# Designing a minibinder for a universal stress protein

The target is a universal stress protein from Candidatus Nitrosotenuis sp.

Target sequence: MNVKKILVPLDGSNCSKRALNLAISLAKNKDITISGINVLKIPMVYTNKIKKQAKIFSEIIIDDASETAKRNEIPFKTRIISNGYAGKEIVQYAEKNKFDLIIMGSRGPHPIAEMFLGSIANYVVTKSKIPVMIVK

Starting binder: MLIDKLPEADQLSVVFLGKMLLDGLSADAGKHLYKKMMKRELGVSDEEAEKIFDKVLVDPKVVNAAQKFLKSETEEDFDKFVEAFVKKKNQ

Here is the predicted structure of the unmutated complex.
């Protein structure tokens, strides 16, 4: 397997942080880039000002991931995707940009996912043509 | 919308709770990120941000109003959410 581009969906959860750390571990001392994405769902009633305020939270998640990758000297790219179902946006982004591997948490922010995959992880595993690695 | 009449700190707190619930963050993860946001954007101490989070953002009536808004996505329910937030903050 020749993995050069890894996609890591980030949502601020401990599972997503562990997914990022696994991606960094796999990328160390190799010619591998990691891209972190956050999907920001925005209610329709939000004005442009309120949308910008909502984006601040996503920026913090992404900046934290960037710092972690930088400390480990891993090339890291970031993207915040606005509006959409997170599972669909993750799969479409990965396929369009020709990622080799998706590494993501088994549970998003949902605490009950300990017994089941979260709905987003389940969607990605089911719909992705790209290999998916699930991190508990 | 009523949110436009709030101070910046309160606007950010309202928007943060909506995002926290949309993303399904646990209370612990939400509190950590809220404190980080409030410090970064407004210079609010961790202690003060934690007081706001624990008093207002986890209040059942405020959370319930936020959840109703997120389901309906109407301006009316957004204003009701903001009203619940303000009421609890002023107690």
């Amino acid at each position: 397997m020749n993995v050069k581009k890894i996609l890591v969906p980030l949502d601020g959860s401990n599972c997503s942080k562990r997914a990022l750390n696994l991606a960094i571990s796999l990328a160390k001392n190799k010619d591998i880039t990691i891209s972190g994405i956050n999907v920001l769902k925005i209610p329709m009633v939000y004005t442009n000002k309120i949308k910008k305020q909502a984006k601040i939270f996503s920026e913090i998640i992404i900046d934290d991931a960037s710092e972690t990758a930088k400390r480990n000297e891993i090339p890291f790219k970031t993207r915040i995707i606005s509006n959409g179902y997170a599972g669909k946006e993750i799969v479409q982004y990965a396929e369009k940009n020709k990622f080799d591997l998706i590494i993501m948490g088994s549970r998003g922010p949902h605490p009950i996912a300990e017994m089941f995959l979260g709905s987003i992880a389940n969607y990605v595993v089911t719909k992705s043509k790209i290999p998916v690695m699930i991190v508990k | 919308m009523l949110i436009d009449k709030l101070p910046e700190a309160d606007q950010l707190s309202v928007v943060f709770l909506g995002k926290m619930l949309l993303d399904g963050l646990s209370a612990d993860a939400g509190k950590h990120l809220y404190k980080k946001m409030m410090k970064r954007e407004l210079g609010v101490s961790d202690e003060e941000a934690e007081k706001i989070f624990d008093k207002v953002l986890v209040d059942p009536k405020v959370v319930n109003a936020a959840q109703k808004f997120l389901k309906s996505e109407t301006e009316e329910d957004f204003d009701k959410f903001v009203e619940a937030f303000v009421k609890k903050k002023n107690q």

All structures and binding outcomes here are computed predictions, not measurements.

## V15K+D23F

Q: In binder helix 1, V15 rests against target Q53 and A54, while D23 grazes target F57 and P109. What does V15K+D23F do?

A: It ranks far below its parent, the starting design. The variant cannot be placed reliably on the target, so contacts offer no explanation.

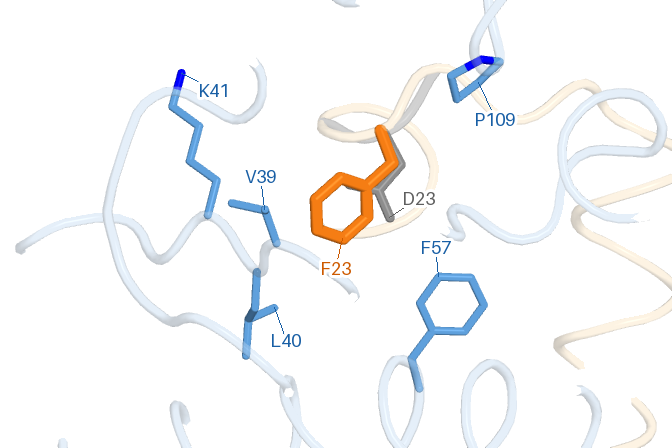
D23F overlaid on the parent's pose near target F57 and P109, with the old side chain gray, the new orange and target residues blue. Each close-up shows one of several predicted models, with close polar atoms joined by dashes; the text goes by what most predictions agree on, which may be fewer bonds.

## Q11W+L25H

Q: Binder Q11 in helix 1 hydrogen-bonds to target K49 and Q53, and loop residue L25 contacts target F57 and P109. How does Q11W+L25H fare?

A: It is predicted to bind far worse. H25 meets target G12 and F57, while W11 only brushes its partners. Losing the glutamine's hydrogen bonds may contribute.

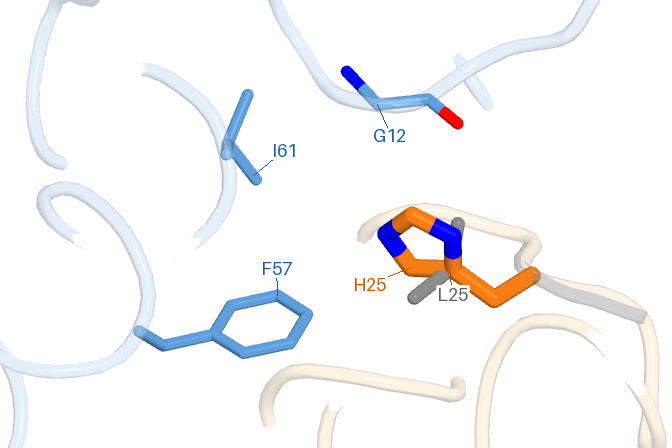
L25H near target G12, F57 and I61, with the parent overlaid on the new pose.

## N64E

Q: Binder N64, in helix 4, has no lasting target contact. Does N64E matter?

A: Predicted binding is about the same, and the parent stays. The glutamate also makes no steady contact.

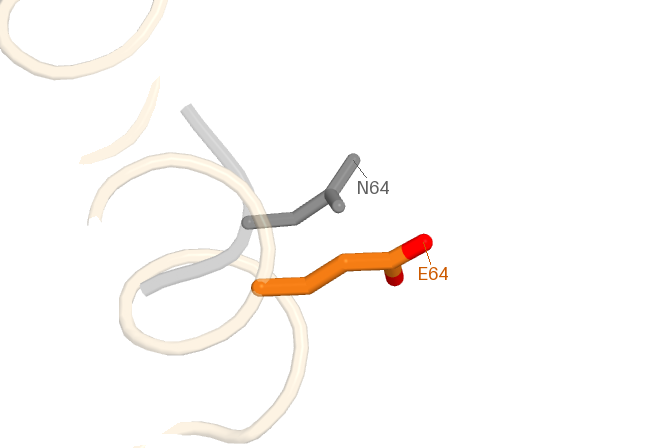
N64E, with no target residue close enough to draw.

## D23N

Q: Binder D23 lies at the edge of target F57 and P109. What follows when D23N removes its charge?

A: The change is expected to enhance affinity greatly, and this variant becomes the parent. N23 hydrogen-bonds to the target D11 backbone and rests against F57. Binder K19 and H32 gain hydrogen bonds to the target's K41 backbone and D64, respectively. A neutral amide, able to donate a hydrogen bond, probably suits this site better than a carboxylate.

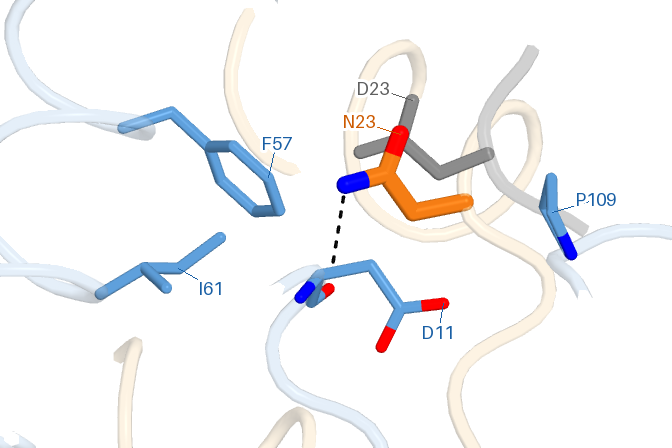
D23N beside target D11, F57, I61 and P109.

## G24Y+K36Y

Q: Binder loop residue G24 skims target P109, and K36 in helix 2 touches target I60 and forms salt bridges with D64 and E67. What comes of G24Y+K36Y?

A: It is predicted to weaken binding sharply. Y24 reaches target P109 and H110, and Y36 retains I60. That apparently cannot offset losing the salt bridges and binder N23's hydrogen bond.

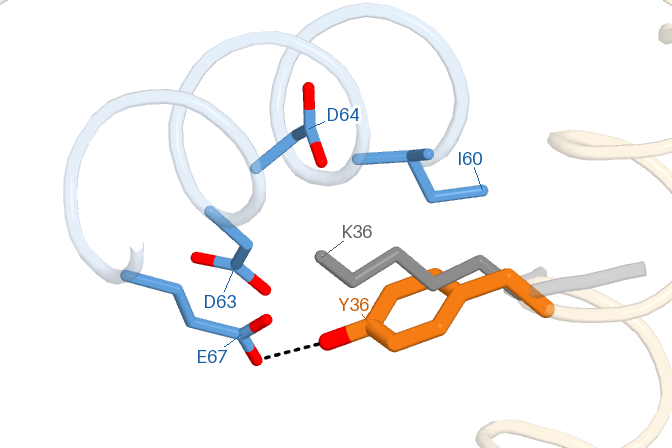
K36Y among target I60, D63, D64 and E67.

## L12D

Q: Binder L12, in helix 1, leans on target Q53. How does L12D compare?

A: It ranks lower. D12 hydrogen-bonds to Q53, but that may not repay the cost of replacing a nonpolar contact with a partly buried charge.

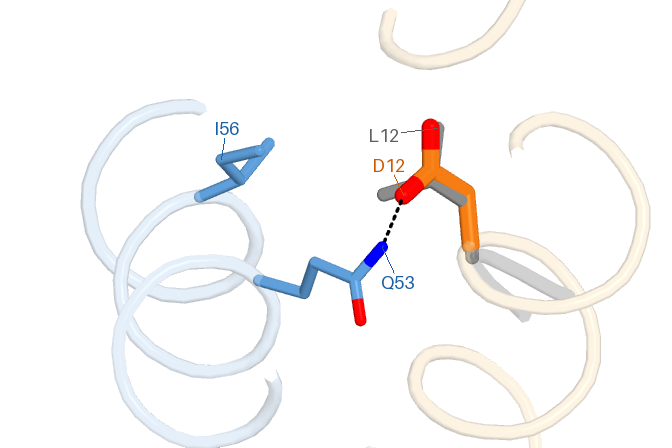
L12D near target Q53 and I56.

## V58T

Q: Binder V58, in helix 3, makes no consistent target contact. What about V58T?

A: It ranks level with the parent and is not kept. Threonine does not engage the target either.

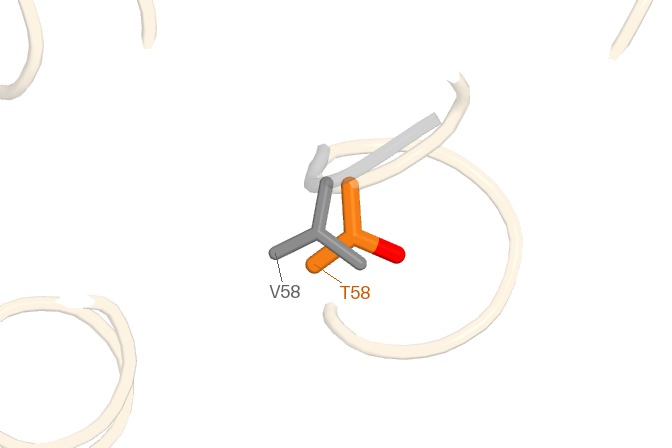
V58T, with no target residue near enough to show.

## Q11L+F16V

Q: In binder helix 1, Q11 hydrogen-bonds to target K49 and Q53, and F16 meets target F57. What does Q11L+F16V do?

A: It is predicted to destabilize the complex greatly. L11 loses contact, V16 lies against target Q53, A54 and F57, and the pose shifts, costing binder I3 and V15 their contacts. The original pair may help position helix 1.

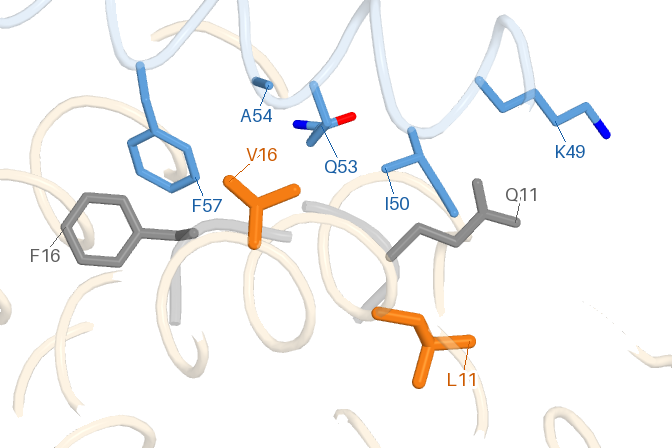
Q11L+F16V with target K49, Q53, A54 and F57.

## R40A+E73R

Q: Binder R40 in helix 2 forms salt bridges with target E59 and D63 and touches I60. Binder loop residue E73 lightly contacts target K41 and P43 to V45. Where does R40A+E73R rank?

A: Far lower. Neither new residue holds a steady contact. The lost salt bridges are a plausible cause, though a positive charge near target K41 could also hurt.

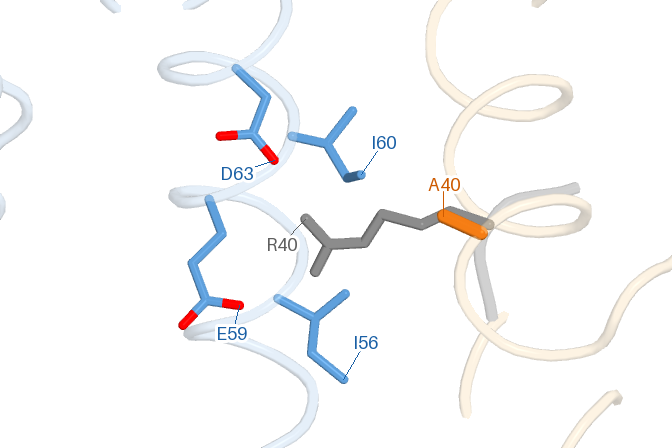
R40A opposite target E59, I60 and D63.

## N23K+E41N

Q: Binder N23 contacts target F57 and bonds to the D11 backbone, while E41 in helix 2 rests on target I56. What happens with N23K+E41N?

A: It is expected to reduce affinity substantially. N41 keeps I56, but K23 lacks the backbone bond, and binder L25 leaves target G12 and S13. Lysine may be too long for this site.

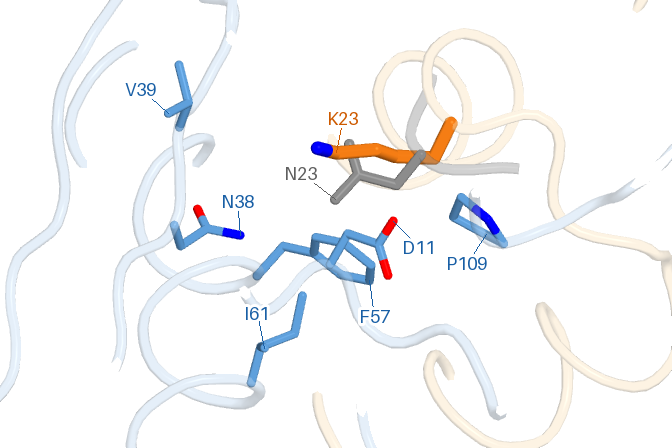
N23K near target D11, N38, V39 and F57.

## L25N

Q: Binder L25 now nestles against target G12, S13 and F57. How does L25N fare?

A: It is predicted to bind much worse. Asparagine makes only glancing contacts, suggesting that this patch favors leucine's larger, nonpolar surface.

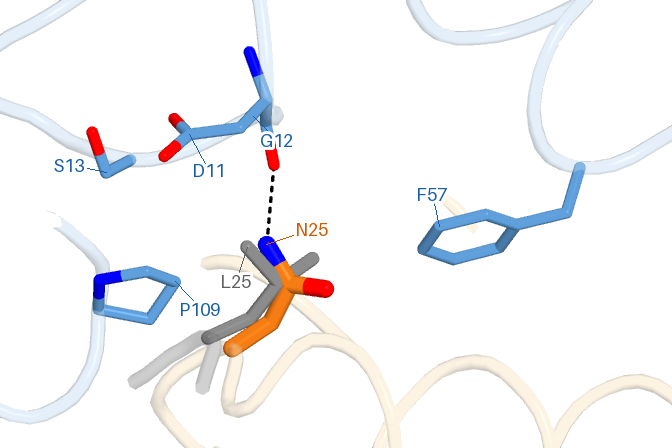
L25N beside target G12, S13 and F57.

## K19H+S26D

Q: Binder K19 in helix 1 contacts target L40 and F57 and bonds to the K41 backbone. Binder loop residue S26 grazes target N14. What does K19H+S26D bring?

A: It is predicted to strengthen binding and becomes the parent. H19 hydrogen-bonds to target Y46 and fits against Y46, A54 and F57, while D26 hydrogen-bonds to N14. Either change, or both, could supply the gain.

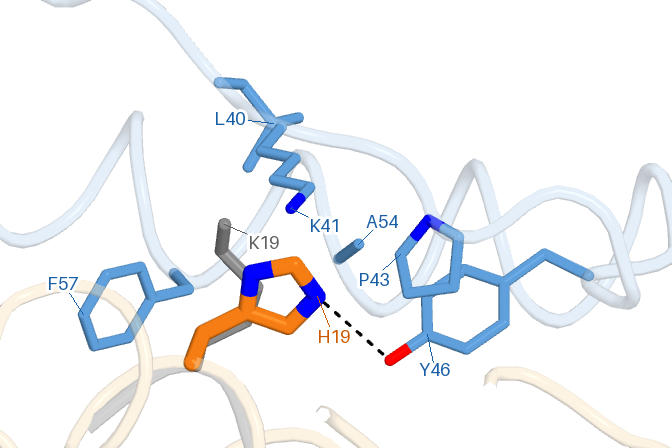
K19H among target L40, K41, Y46, A54 and F57.

## L25R+R40Y

Q: Binder L25 covers target G12, S13 and F57, and R40 pairs with target E59 and D63. How does L25R+R40Y compare?

A: It ranks lower. R25 has no stable contact, and Y40 only skims target I60 and E67. Lost packing and lost salt bridges probably both count.

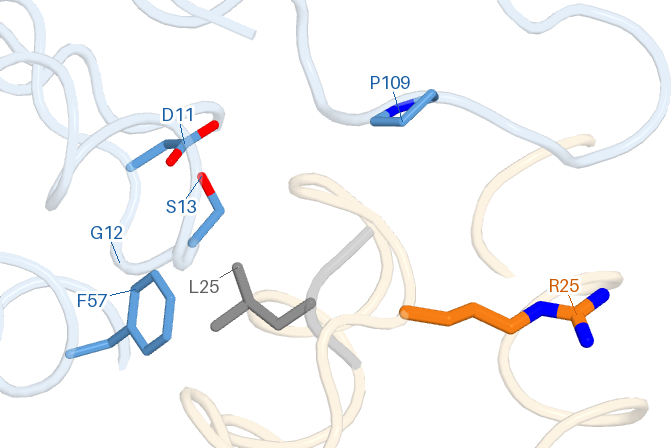
L25R near target G12, S13 and F57.

## E41D

Q: Binder E41 lies against target I56. Does shortening it with E41D matter?

A: Expected affinity hardly moves, and the parent stays. D41 just brushes target I56 and I60, so close contact here seems dispensable.

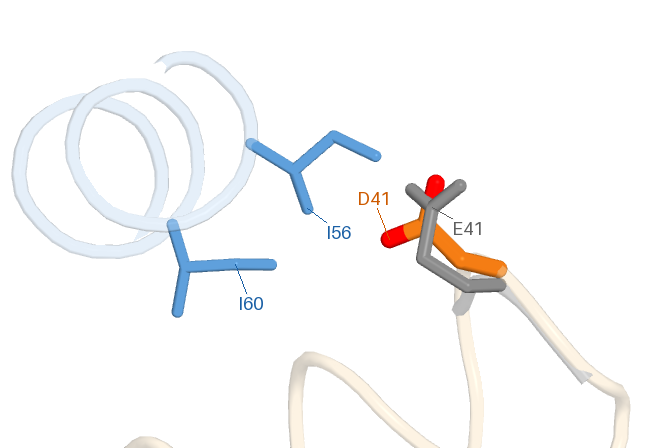
E41D beside target I56 and I60.

## F16E+E73I

Q: Binder F16 meets target F57, and E73 now forms a salt bridge with target K41 and touches P43. What follows F16E+E73I?

A: It is predicted to weaken binding greatly. E16 still contacts F57 and I73 meets target P43 and V45, but the salt bridge goes, and binder H19 loses target Y46 and A54. Those losses, along with a charge against an aromatic ring, may explain the drop.

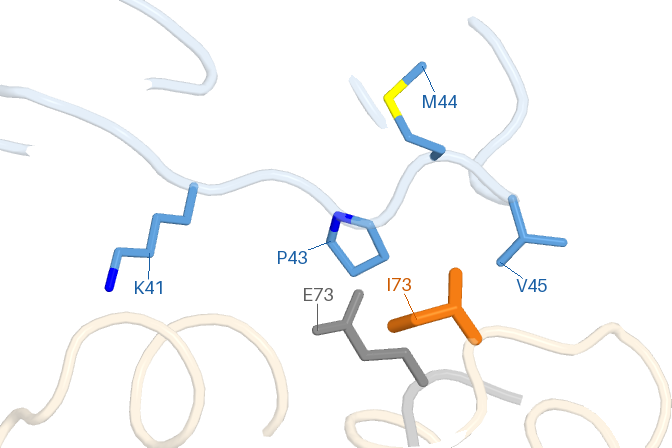
E73I near target K41, P43 and V45.

## L33M

Q: Binder L33, in helix 2, sits against target I60, I61 and D64. What does L33M do?

A: It is expected to reduce affinity. M33 contacts target F57, I60 and I61, but binder N23 loses its bond to target D11. The different shape may disturb the neighboring fit.

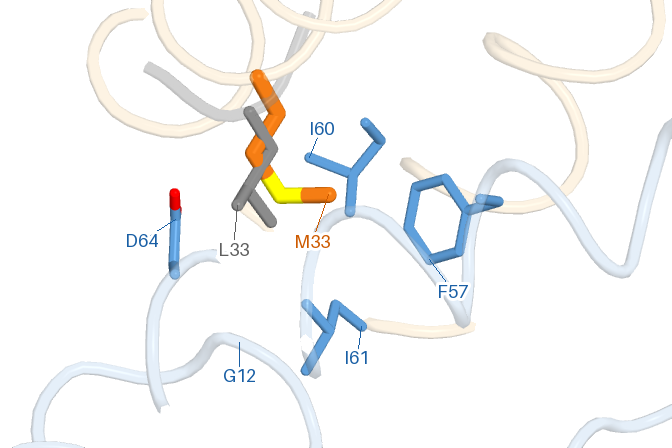
L33M among target F57, I60, I61 and D64.

## N23I+F69I

Q: Binder N23 bonds to target D11 and touches F57, while F69 in helix 4 covers target P43, V45 and Y46. How does N23I+F69I fare?

A: It is predicted to bind worse. I23 keeps F57 but its side chain cannot hydrogen-bond, and I69 has no lasting contact. Either loss could be responsible.

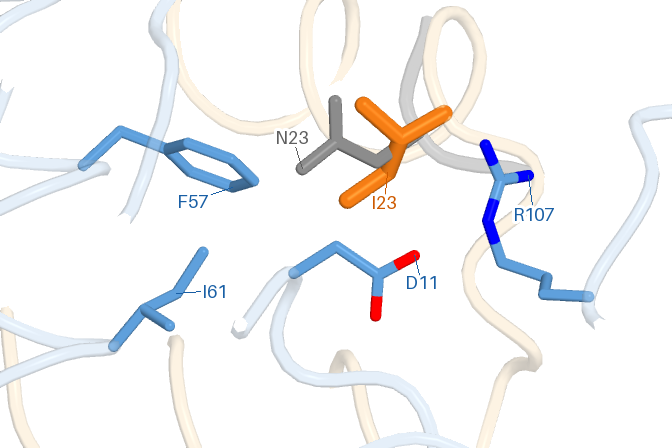
N23I near target D11, F57 and I61.

## L25K+L33W

Q: Binder L25 contacts target G12, S13 and F57, and L33 contacts target I60, I61 and D64. What about L25K+L33W?

A: It is predicted to destabilize the complex markedly. K25 and W33 hydrogen-bond to the target backbone at D11 and G12, respectively, yet binder H19 and N23 lose their own hydrogen bonds. The new interactions seem to displace more useful ones.

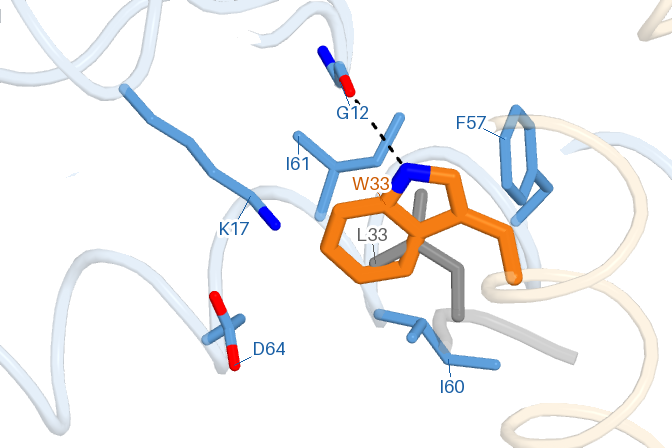
L33W among target G12, F57, I60, I61 and D64.

## V15K+L33F

Q: Binder V15 adjoins target Q53 and A54, and L33 adjoins target I60, I61 and D64. Where does V15K+L33F rank?

A: Far lower. K15 reaches target I50 and F57 and bonds to Q53, while F33 adds target G12. Binder Q11 loses its hydrogen bonds and I3 leaves target I50, perhaps because the larger side chains crowd the interface.

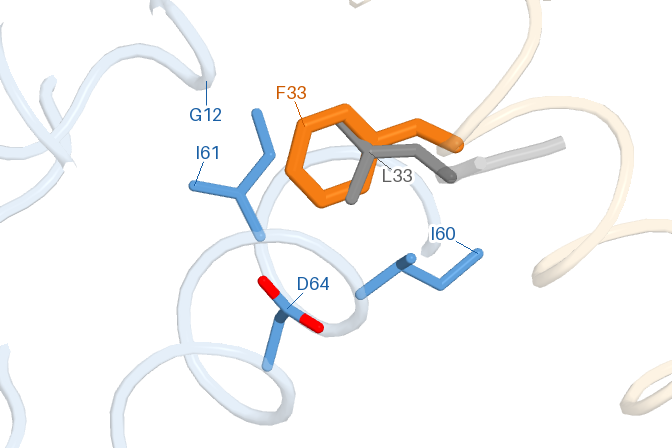
L33F beside target G12, I60, I61 and D64.

## The final design

The best design carries D23N+K19H+S26D and is predicted to bind far better than the start, with a confidently modelled interface.

Final binder: MLIDKLPEADQLSVVFLGHMLLNGLDADAGKHLYKKMMKRELGVSDEEAEKIFDKVLVDPKVVNAAQKFLKSETEEDFDKFVEAFVKKKNQ

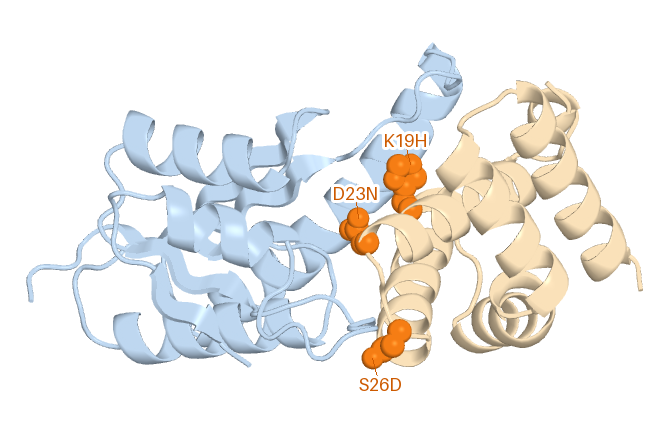
The final complex, with the target pale blue, the binder pale orange and the D23N, K19H and S26D side chains as orange spheres.

## What this target wants

The predictions favor nonpolar side chains along the target helix bearing A54, F57, I60 and I61, supplied by binder V15, F16, L25 and L33, with binder F69 covering target P43, V45 and Y46. Single changes support leucine at binder positions 12, 33 and especially 25.

The clearest polar preference is a neutral amide at binder position 23, bonding to the target D11 backbone. Binder H19 and D26, favored as a pair, hydrogen-bond to target Y46 and N14. Combined changes suggest keeping binder Q11 for target K49 and Q53, positive K36 and R40 for the target's acidic E59, D63, D64 and E67, and negative E73 for target K41.

The predictions disfavor polar or charged replacements at the nonpolar positions, removal of the salt bridges, and longer or bulkier residues that gain contacts at the expense of existing hydrogen bonds.